Client: The target is the putative pre-16S rRNA nuclease from bacteria: MRIMGLDVGVKRIGIAISDPLGWTAQGHSVLHRTKLNKDLELLQQICREYEIEEIVLGYPLNMNGTVGPKAEEIKEFGKILGDYIQLPISYWDERLSTVSAQRHLIAADVSRQKRRDVIDKLAAVNILQSYLDRISNKRFDKEDNERIE

The starting minibinder is: NRIEEIRKEARKILKELLEKSPDYRENVKEWVSAFIDMDDAEEQRGVLFMIVNVLGSKKYRRKLKRRMEKLIKEAEEKEELRAIFEVLEEILNQ

Co-folded model of the target and the binder:
Amino acid sequence: MRIMGLDVGVKRIGIAISDPLGWTAQGHSVLHRTKLNKDLELLQQICREYEIEEIVLGYPLNMNGTVGPKAEEIKEFGKILGDYIQLPISYWDERLSTVSAQRHLIAADVSRQKRRDVIDKLAAVNILQSYLDRISNKRFDKEDNERIE
Amino acid sequence: NRIEEIRKEARKILKELLEKSPDYRENVKEWVSAFIDMDDAEEQRGVLFMIVNVLGSKKYRRKLKRRMEKLIKEAEEKEELRAIFEVLEEILNQ
């Protein structure tokens, strides 16, 4: 079961993909956005190639917890993406994984193209790995309770 | 001195975190290479938090994650934060 994690930005989408067992998130690529339909086509190609069964989107709330325009845009993008690809869309609150807070600390001064691509992939890995660990912890806690007894 | 105290504690925590997350060694190598020469403490802190969040995301590593996060928060100067990147580089080259 492979899950794709996305860090959706205005100009770029960071992409991470899990291993087939859903344990480890690996950075895949950065999609340099052009038009919505082209972005969707490229994401669909990746989903088909890796047989993705679920997509997780980072949900960028403001640091104070309010819903800003970026979070609204992510919700709309997720609805369009889910309808287009016909896959489940999950949202991960980036405050839970500290991605939004950490991006805030570094966003203003990352000037090199190479660093921008690396940071976008790292953000997508953070989103996806946090999601994978959440669902894994639920399974692990259930098994531990049964075994310990 | 303060930098050496930070190196010592970081080495202890990060050595164990990396041993427990071997799948990420090449990724961390790429991340450290991209960011080790940053010259701004807040940017360094942000990247280090993101790295540690990945390495310590598993439940059984969360105590190590929290210890490392505290160390990153307590580091005040860019030289102290760079020392943490240098420790990562040191461990990865062993």

Consultant: All structures and outcomes here are computed predictions, assessed at the binding interface rather than measured.

Client: What happens if the binder takes Met38 to Tyr?

Consultant: Met38, in a loop, only grazes target Arg115. The candidate underperforms in silico by a wide margin. Tyrosine rests against target Arg112 and Arg115, while binder Asp37 loses its salt bridge to Arg115. The bulky ring may disturb this corner.

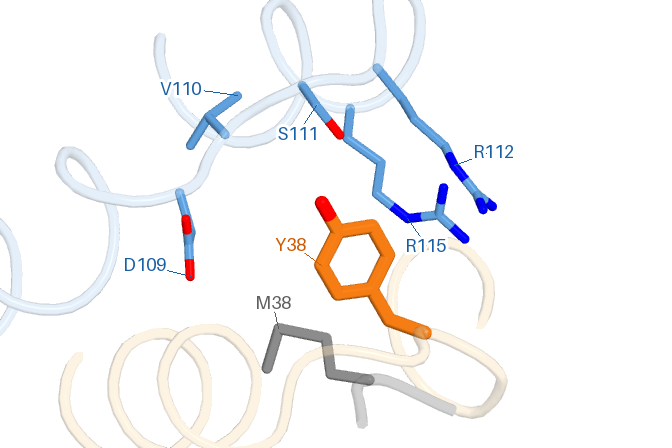
Met38 to Tyr, with the old side chain gray, the new one orange, and target residues including Arg112 and Arg115 blue. The close-ups each come from a single predicted structure, whose polar contacts are dashed; only those that persist from model to model count as bonds in the text.

Client: And Arg62 to Glu, in the binder's fourth helix?

Consultant: Arg62 has no stable contact with the target. Predicted affinity is essentially unchanged. Glutamate finds no partner either, probably explaining why reversing the charge matters little.

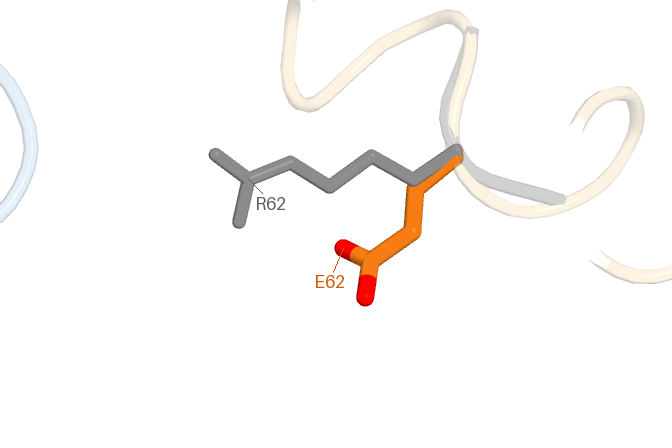
Arg62 to Glu, with the old binder overlaid on the new pose and no target residue near enough to draw.

Client: What about Glu43 to Lys, in the third helix?

Consultant: Glu43 touches target Ile106 and Asp109 and hydrogen-bonds to the Asp109 backbone, bringing like charges close. The candidate is predicted to bind about as well. Lysine keeps only the Ile106 contact, so relief from repulsion may offset the lost bond.

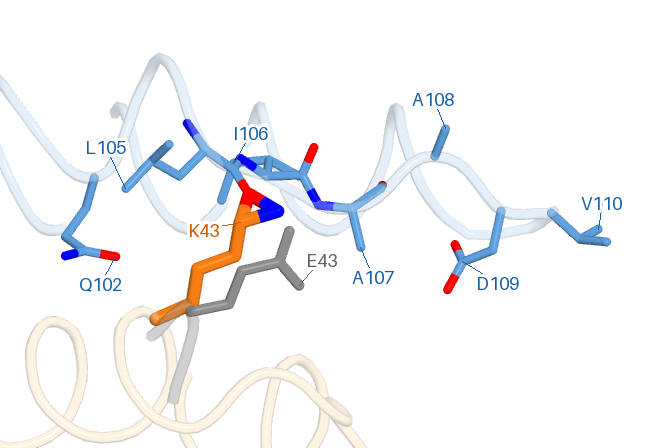
Glu43 to Lys, near target Ile106 and Asp109.

Client: How does Glu30 to Phe fare, in the second helix?

Consultant: Glu30 forms a salt bridge with target Lys121. Predicted affinity is lower with phenylalanine. The ring lies against target Val118, apparently a poor exchange for the charge pair.

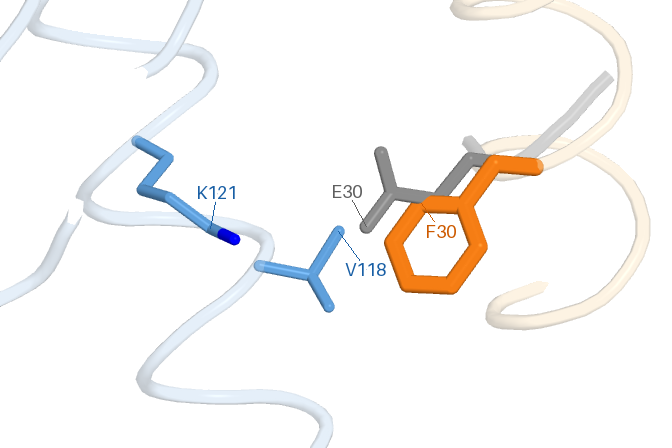
Glu30 to Phe, beside target Val118 and Lys121.

Client: And Ala34 to Leu, one turn along?

Consultant: Ala34 sits against target Val118, and its backbone hydrogen-bonds to target Arg115. This candidate is predicted to bind worse. Leucine keeps those contacts and reaches target Lys114, but binder Glu30 and Asp37 lose their salt bridges. Extra bulk probably shifts the local fit.

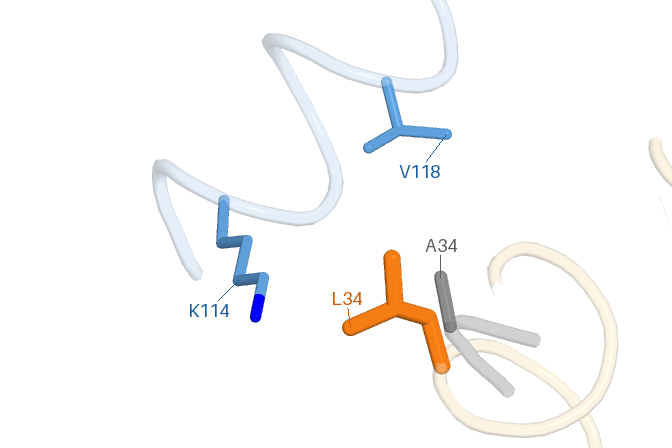
Ala34 to Leu, with target Lys114 and Val118.

Client: What does Asp37 to Asn do?

Consultant: Asp37 pairs with target Arg115 from a binder loop. Predicted affinity holds steady. Asparagine only brushes the arginine, suggesting that this salt bridge is dispensable and that its loss alone does not explain the Tyr38 result.

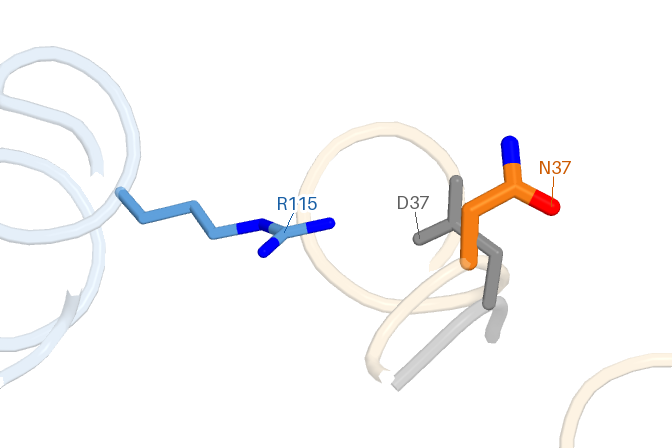
Asp37 to Asn, next to target Arg115.

Client: Suppose the substitution is Phe35 to Leu?

Consultant: Phe35, in the second helix, nestles against target Arg115, Val118 and Ile119. The two versions perform alike in silico. Leucine reaches the same residues, although binder Ala34 loses its backbone hydrogen bond. A nonpolar side chain seems sufficient without a ring.

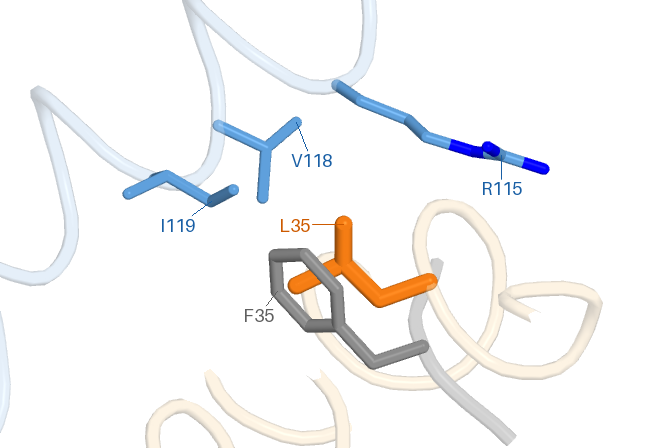
Phe35 to Leu, among target Arg115, Val118 and Ile119.

Client: What about Tyr24 to Val, earlier in that helix?

Consultant: Tyr24 contacts target Thr24, Val125 and Gln129, hydrogen-bonding to Gln129 and the target's Ala25 backbone. Predicted affinity stays about level. Valine only skims target Thr24 and Ala25, but binder Asn27 gains a hydrogen bond to the backbone of target Gly27, which may compensate.

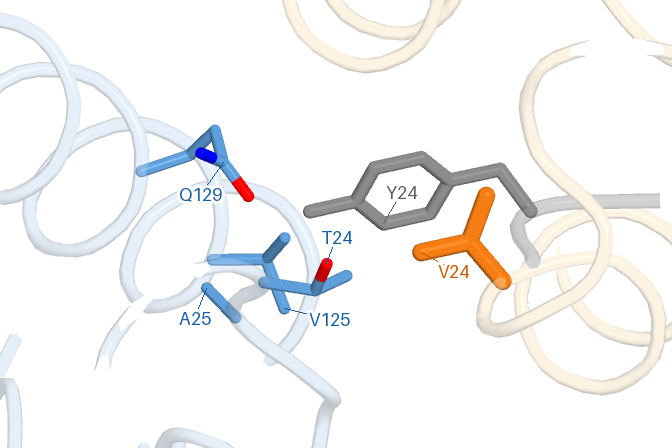
Tyr24 to Val, with target Thr24, Ala25, Val125 and Gln129.

Client: And Lys58 to Asn, in the loop after the third helix?

Consultant: Lys58 engages target Asp133 through packing, a salt bridge and a backbone hydrogen bond, and also bonds to the backbone of target Trp23. The candidate is predicted to bind similarly. Asparagine hardly reaches Asp133, and the contacts do not explain why that costs so little.

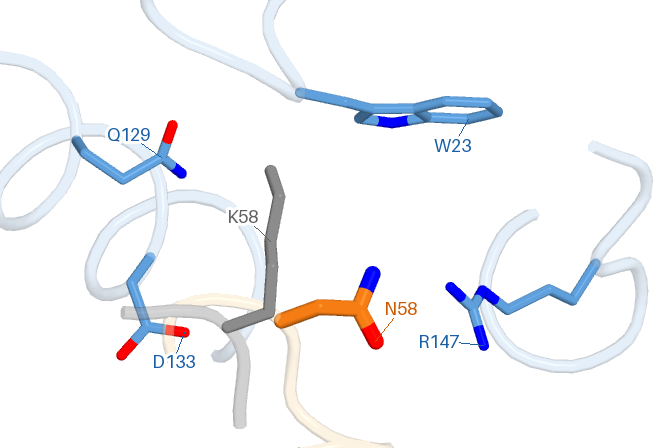
Lys58 to Asn, near target Trp23 and Asp133.

Client: How about Val54 to Ser?

Consultant: Val54, in the third helix, leans on target Val125 and Asn126. Little changes in silico. Serine makes only glancing contacts, and binder Lys58 loses its salt bridge, so this tolerance also lacks a clear explanation.

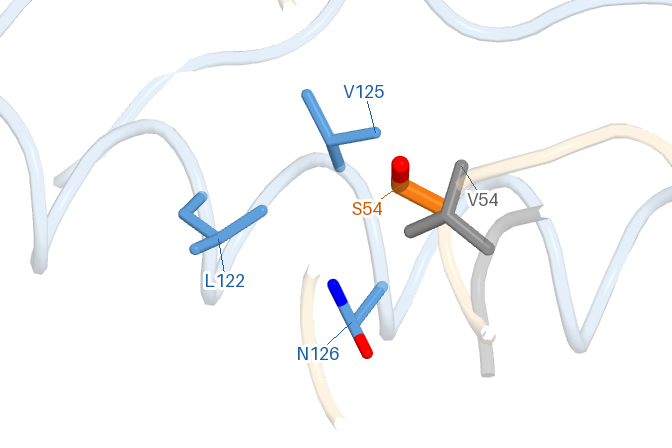
Val54 to Ser, with target Leu122, Val125 and Asn126.

Client: What comes of Gly46 to Lys, in the same helix?

Consultant: Gly46 lightly touches target Gln102 and Ile106. The substitution underperforms in silico. Lysine merely grazes target Thr98, Val99 and Ser100, and binder Glu43 leaves target Ile106. A long, charged side chain may fit poorly here without an acidic partner.

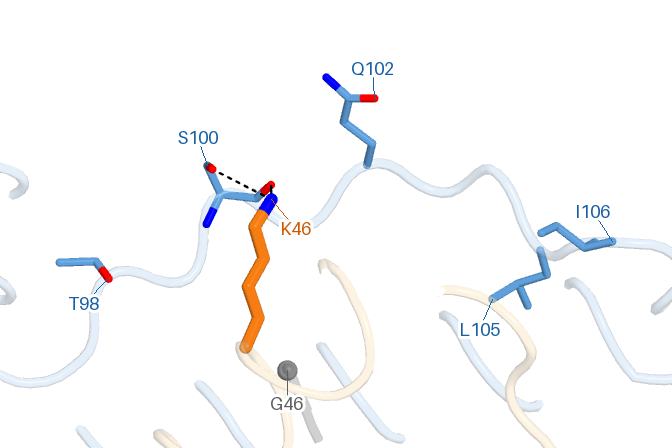
Gly46 to Lys, near target Thr98, Ser100, Gln102 and Ile106.

Client: And Tyr24 to His?

Consultant: The starting design is still the best design so far, with Tyr24 touching target Thr24, Ala25, Val125 and Gln129. Predicted affinity is higher with histidine, so it is carried forward. His24 still meets Thr24 and hydrogen-bonds to Gln129, while binder Asn27 gains hydrogen bonds to target Gln26 and the Ala25 and Gly27 backbones. Binder Glu43 and Lys58 shed some contacts. The smaller polar ring may let Asn27 approach while preserving the Gln129 bond, which valine cannot make.

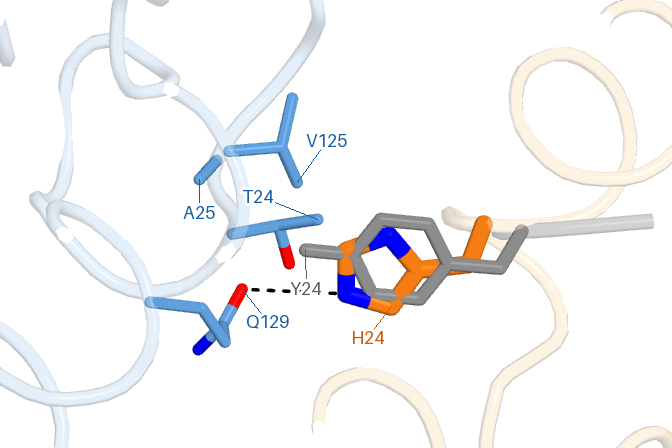
Tyr24 to His, with target Thr24, Ala25, Val125 and Gln129.

Client: What does Ser33 to Ala do to that design?

Consultant: Ser33, in the second helix, has no lasting target contact. The candidate roughly matches the best design so far in silico. Alanine makes none either, which probably accounts for the result.

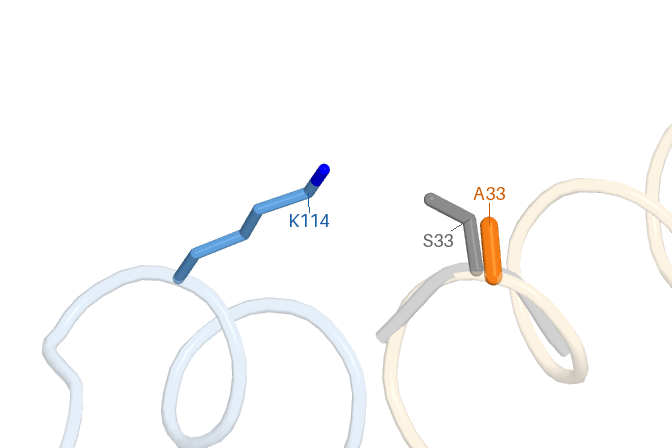
Ser33 to Ala, with target Lys114.

Client: And next door, Ala34 to Asp?

Consultant: Ala34 still touches target Val118 and bonds through its backbone to target Arg115. Predicted affinity is far lower. Aspartate keeps the Val118 contact but loses that bond, and binder Asp23 and Asn27 lose bonds to target Gln26 and Gly27, respectively. Together with leucine, this suggests a site suited to a small side chain, where charge against valine costs extra.

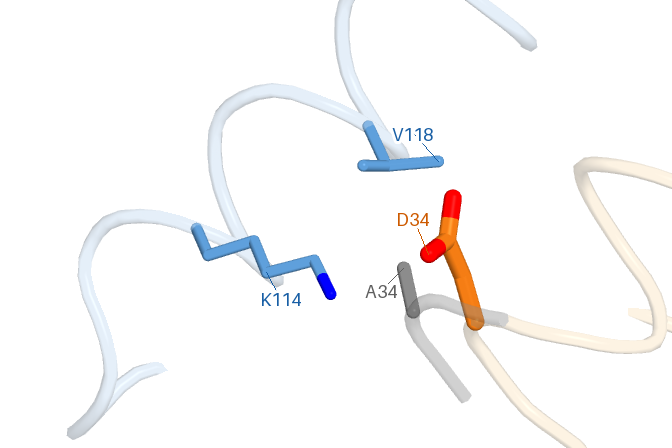
Ala34 to Asp, beside target Lys114 and Val118.

Client: How does Phe49 to Tyr compare?

Consultant: Phe49, in the third helix, rests on target Gln102. The candidate is predicted to bind about equally well. Tyrosine keeps that contact and adds target Leu105, so there seems to be room for the hydroxyl but little reward.

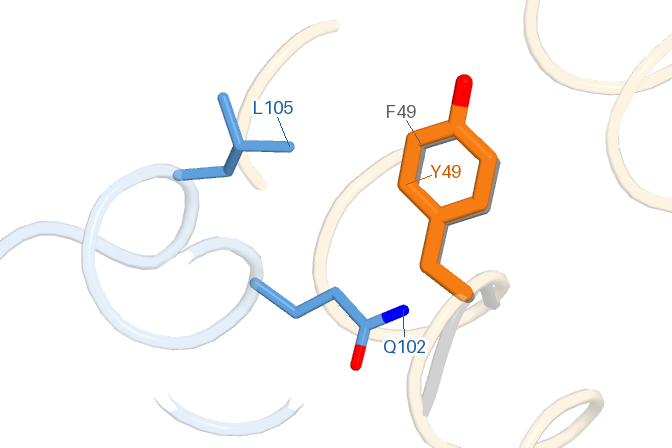
Phe49 to Tyr, with target Gln102 and Leu105.

Client: What about Val47 to Glu, also in that helix?

Consultant: Val47 makes a hydrophobic contact with target Ile106. The candidate underperforms the best design so far in silico. Glutamate forms a salt bridge with target Arg103 and touches target Ile119, but leaves Ile106. Drawing a carboxylate out of water into nonpolar surroundings probably costs more than the bridge returns.

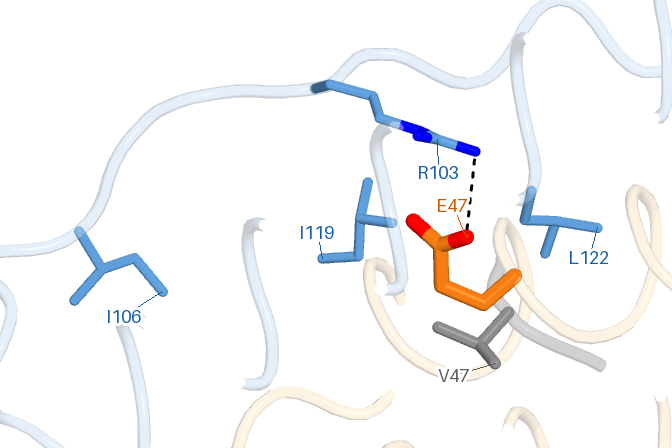
Val47 to Glu, among target Arg103, Ile106, Ile119 and Leu122.

Client: And Asp23 to Gly, early in the second helix?

Consultant: Asp23 touches and hydrogen-bonds to target Thr24, while its backbone bonds to target Gln26. The candidate is predicted to bind better and becomes the best design so far. Glycine retains only the backbone bond, and binder Asn27 loses its bond to Gln26. The contacts do not explain the gain, though less bulk or charge might ease the approach.

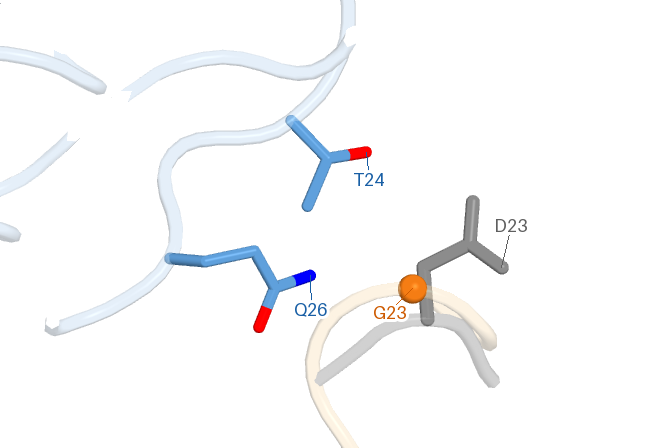
Asp23 to Gly, beside target Thr24 and Gln26.

Client: Which design is best overall?

Consultant: The one combining Tyr24 to His with Asp23 to Gly. It far outperforms the starting design in silico, and its interface is confidently predicted: NRIEEIRKEARKILKELLEKSPGHRENVKEWVSAFIDMDDAEEQRGVLFMIVNVLGSKKYRRKLKRRMEKLIKEAEEKEELRAIFEVLEEILNQ

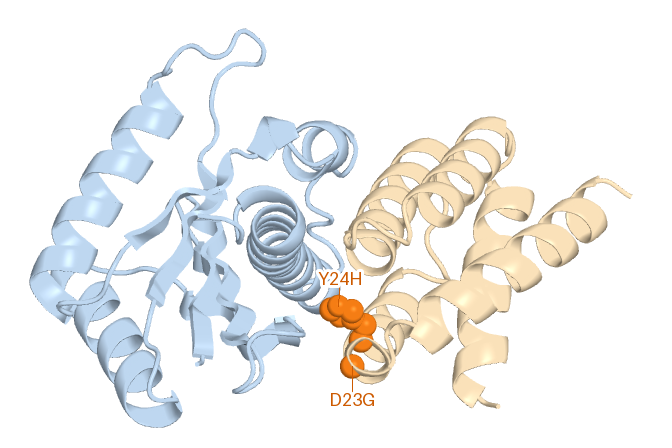
The final complex, with the target pale blue, the binder pale orange, and the substitutions Asp23 to Gly and Tyr24 to His marked by orange spheres.

Client: So what does this target want from a binder?

Consultant: The predictions favor a nonpolar center with polar edges. Binder Trp31, Ala34, Phe35, Met50 and Val54 cover the target surface around Val118, Ile119, Leu122 and Val125. Position 34 does best small and uncharged, whereas 35 accepts leucine and 54 tolerates serine. The roles of Trp31 and Met50 are inferred from contacts alone.

At one edge, the predictions favor binder Gly23 and a compact hydrogen-bonding ring at 24, with Asn27 bonding to the target backbone. They also prefer glutamate to phenylalanine at 30, opposite target Lys121. Binder Asn53, Ser57 and Lys59 add polar contacts with target Asn126, Asp133 and Asp141, while the salt bridges from binder Asp37 and Lys58 each appear optional.

The substitutions to avoid in the binder are leucine or aspartate at 34, tyrosine at 38, lysine at 46, glutamate at 47 and phenylalanine at 30. Several of these make new contacts yet lower predicted affinity, so each new contact has to be weighed against what it displaces.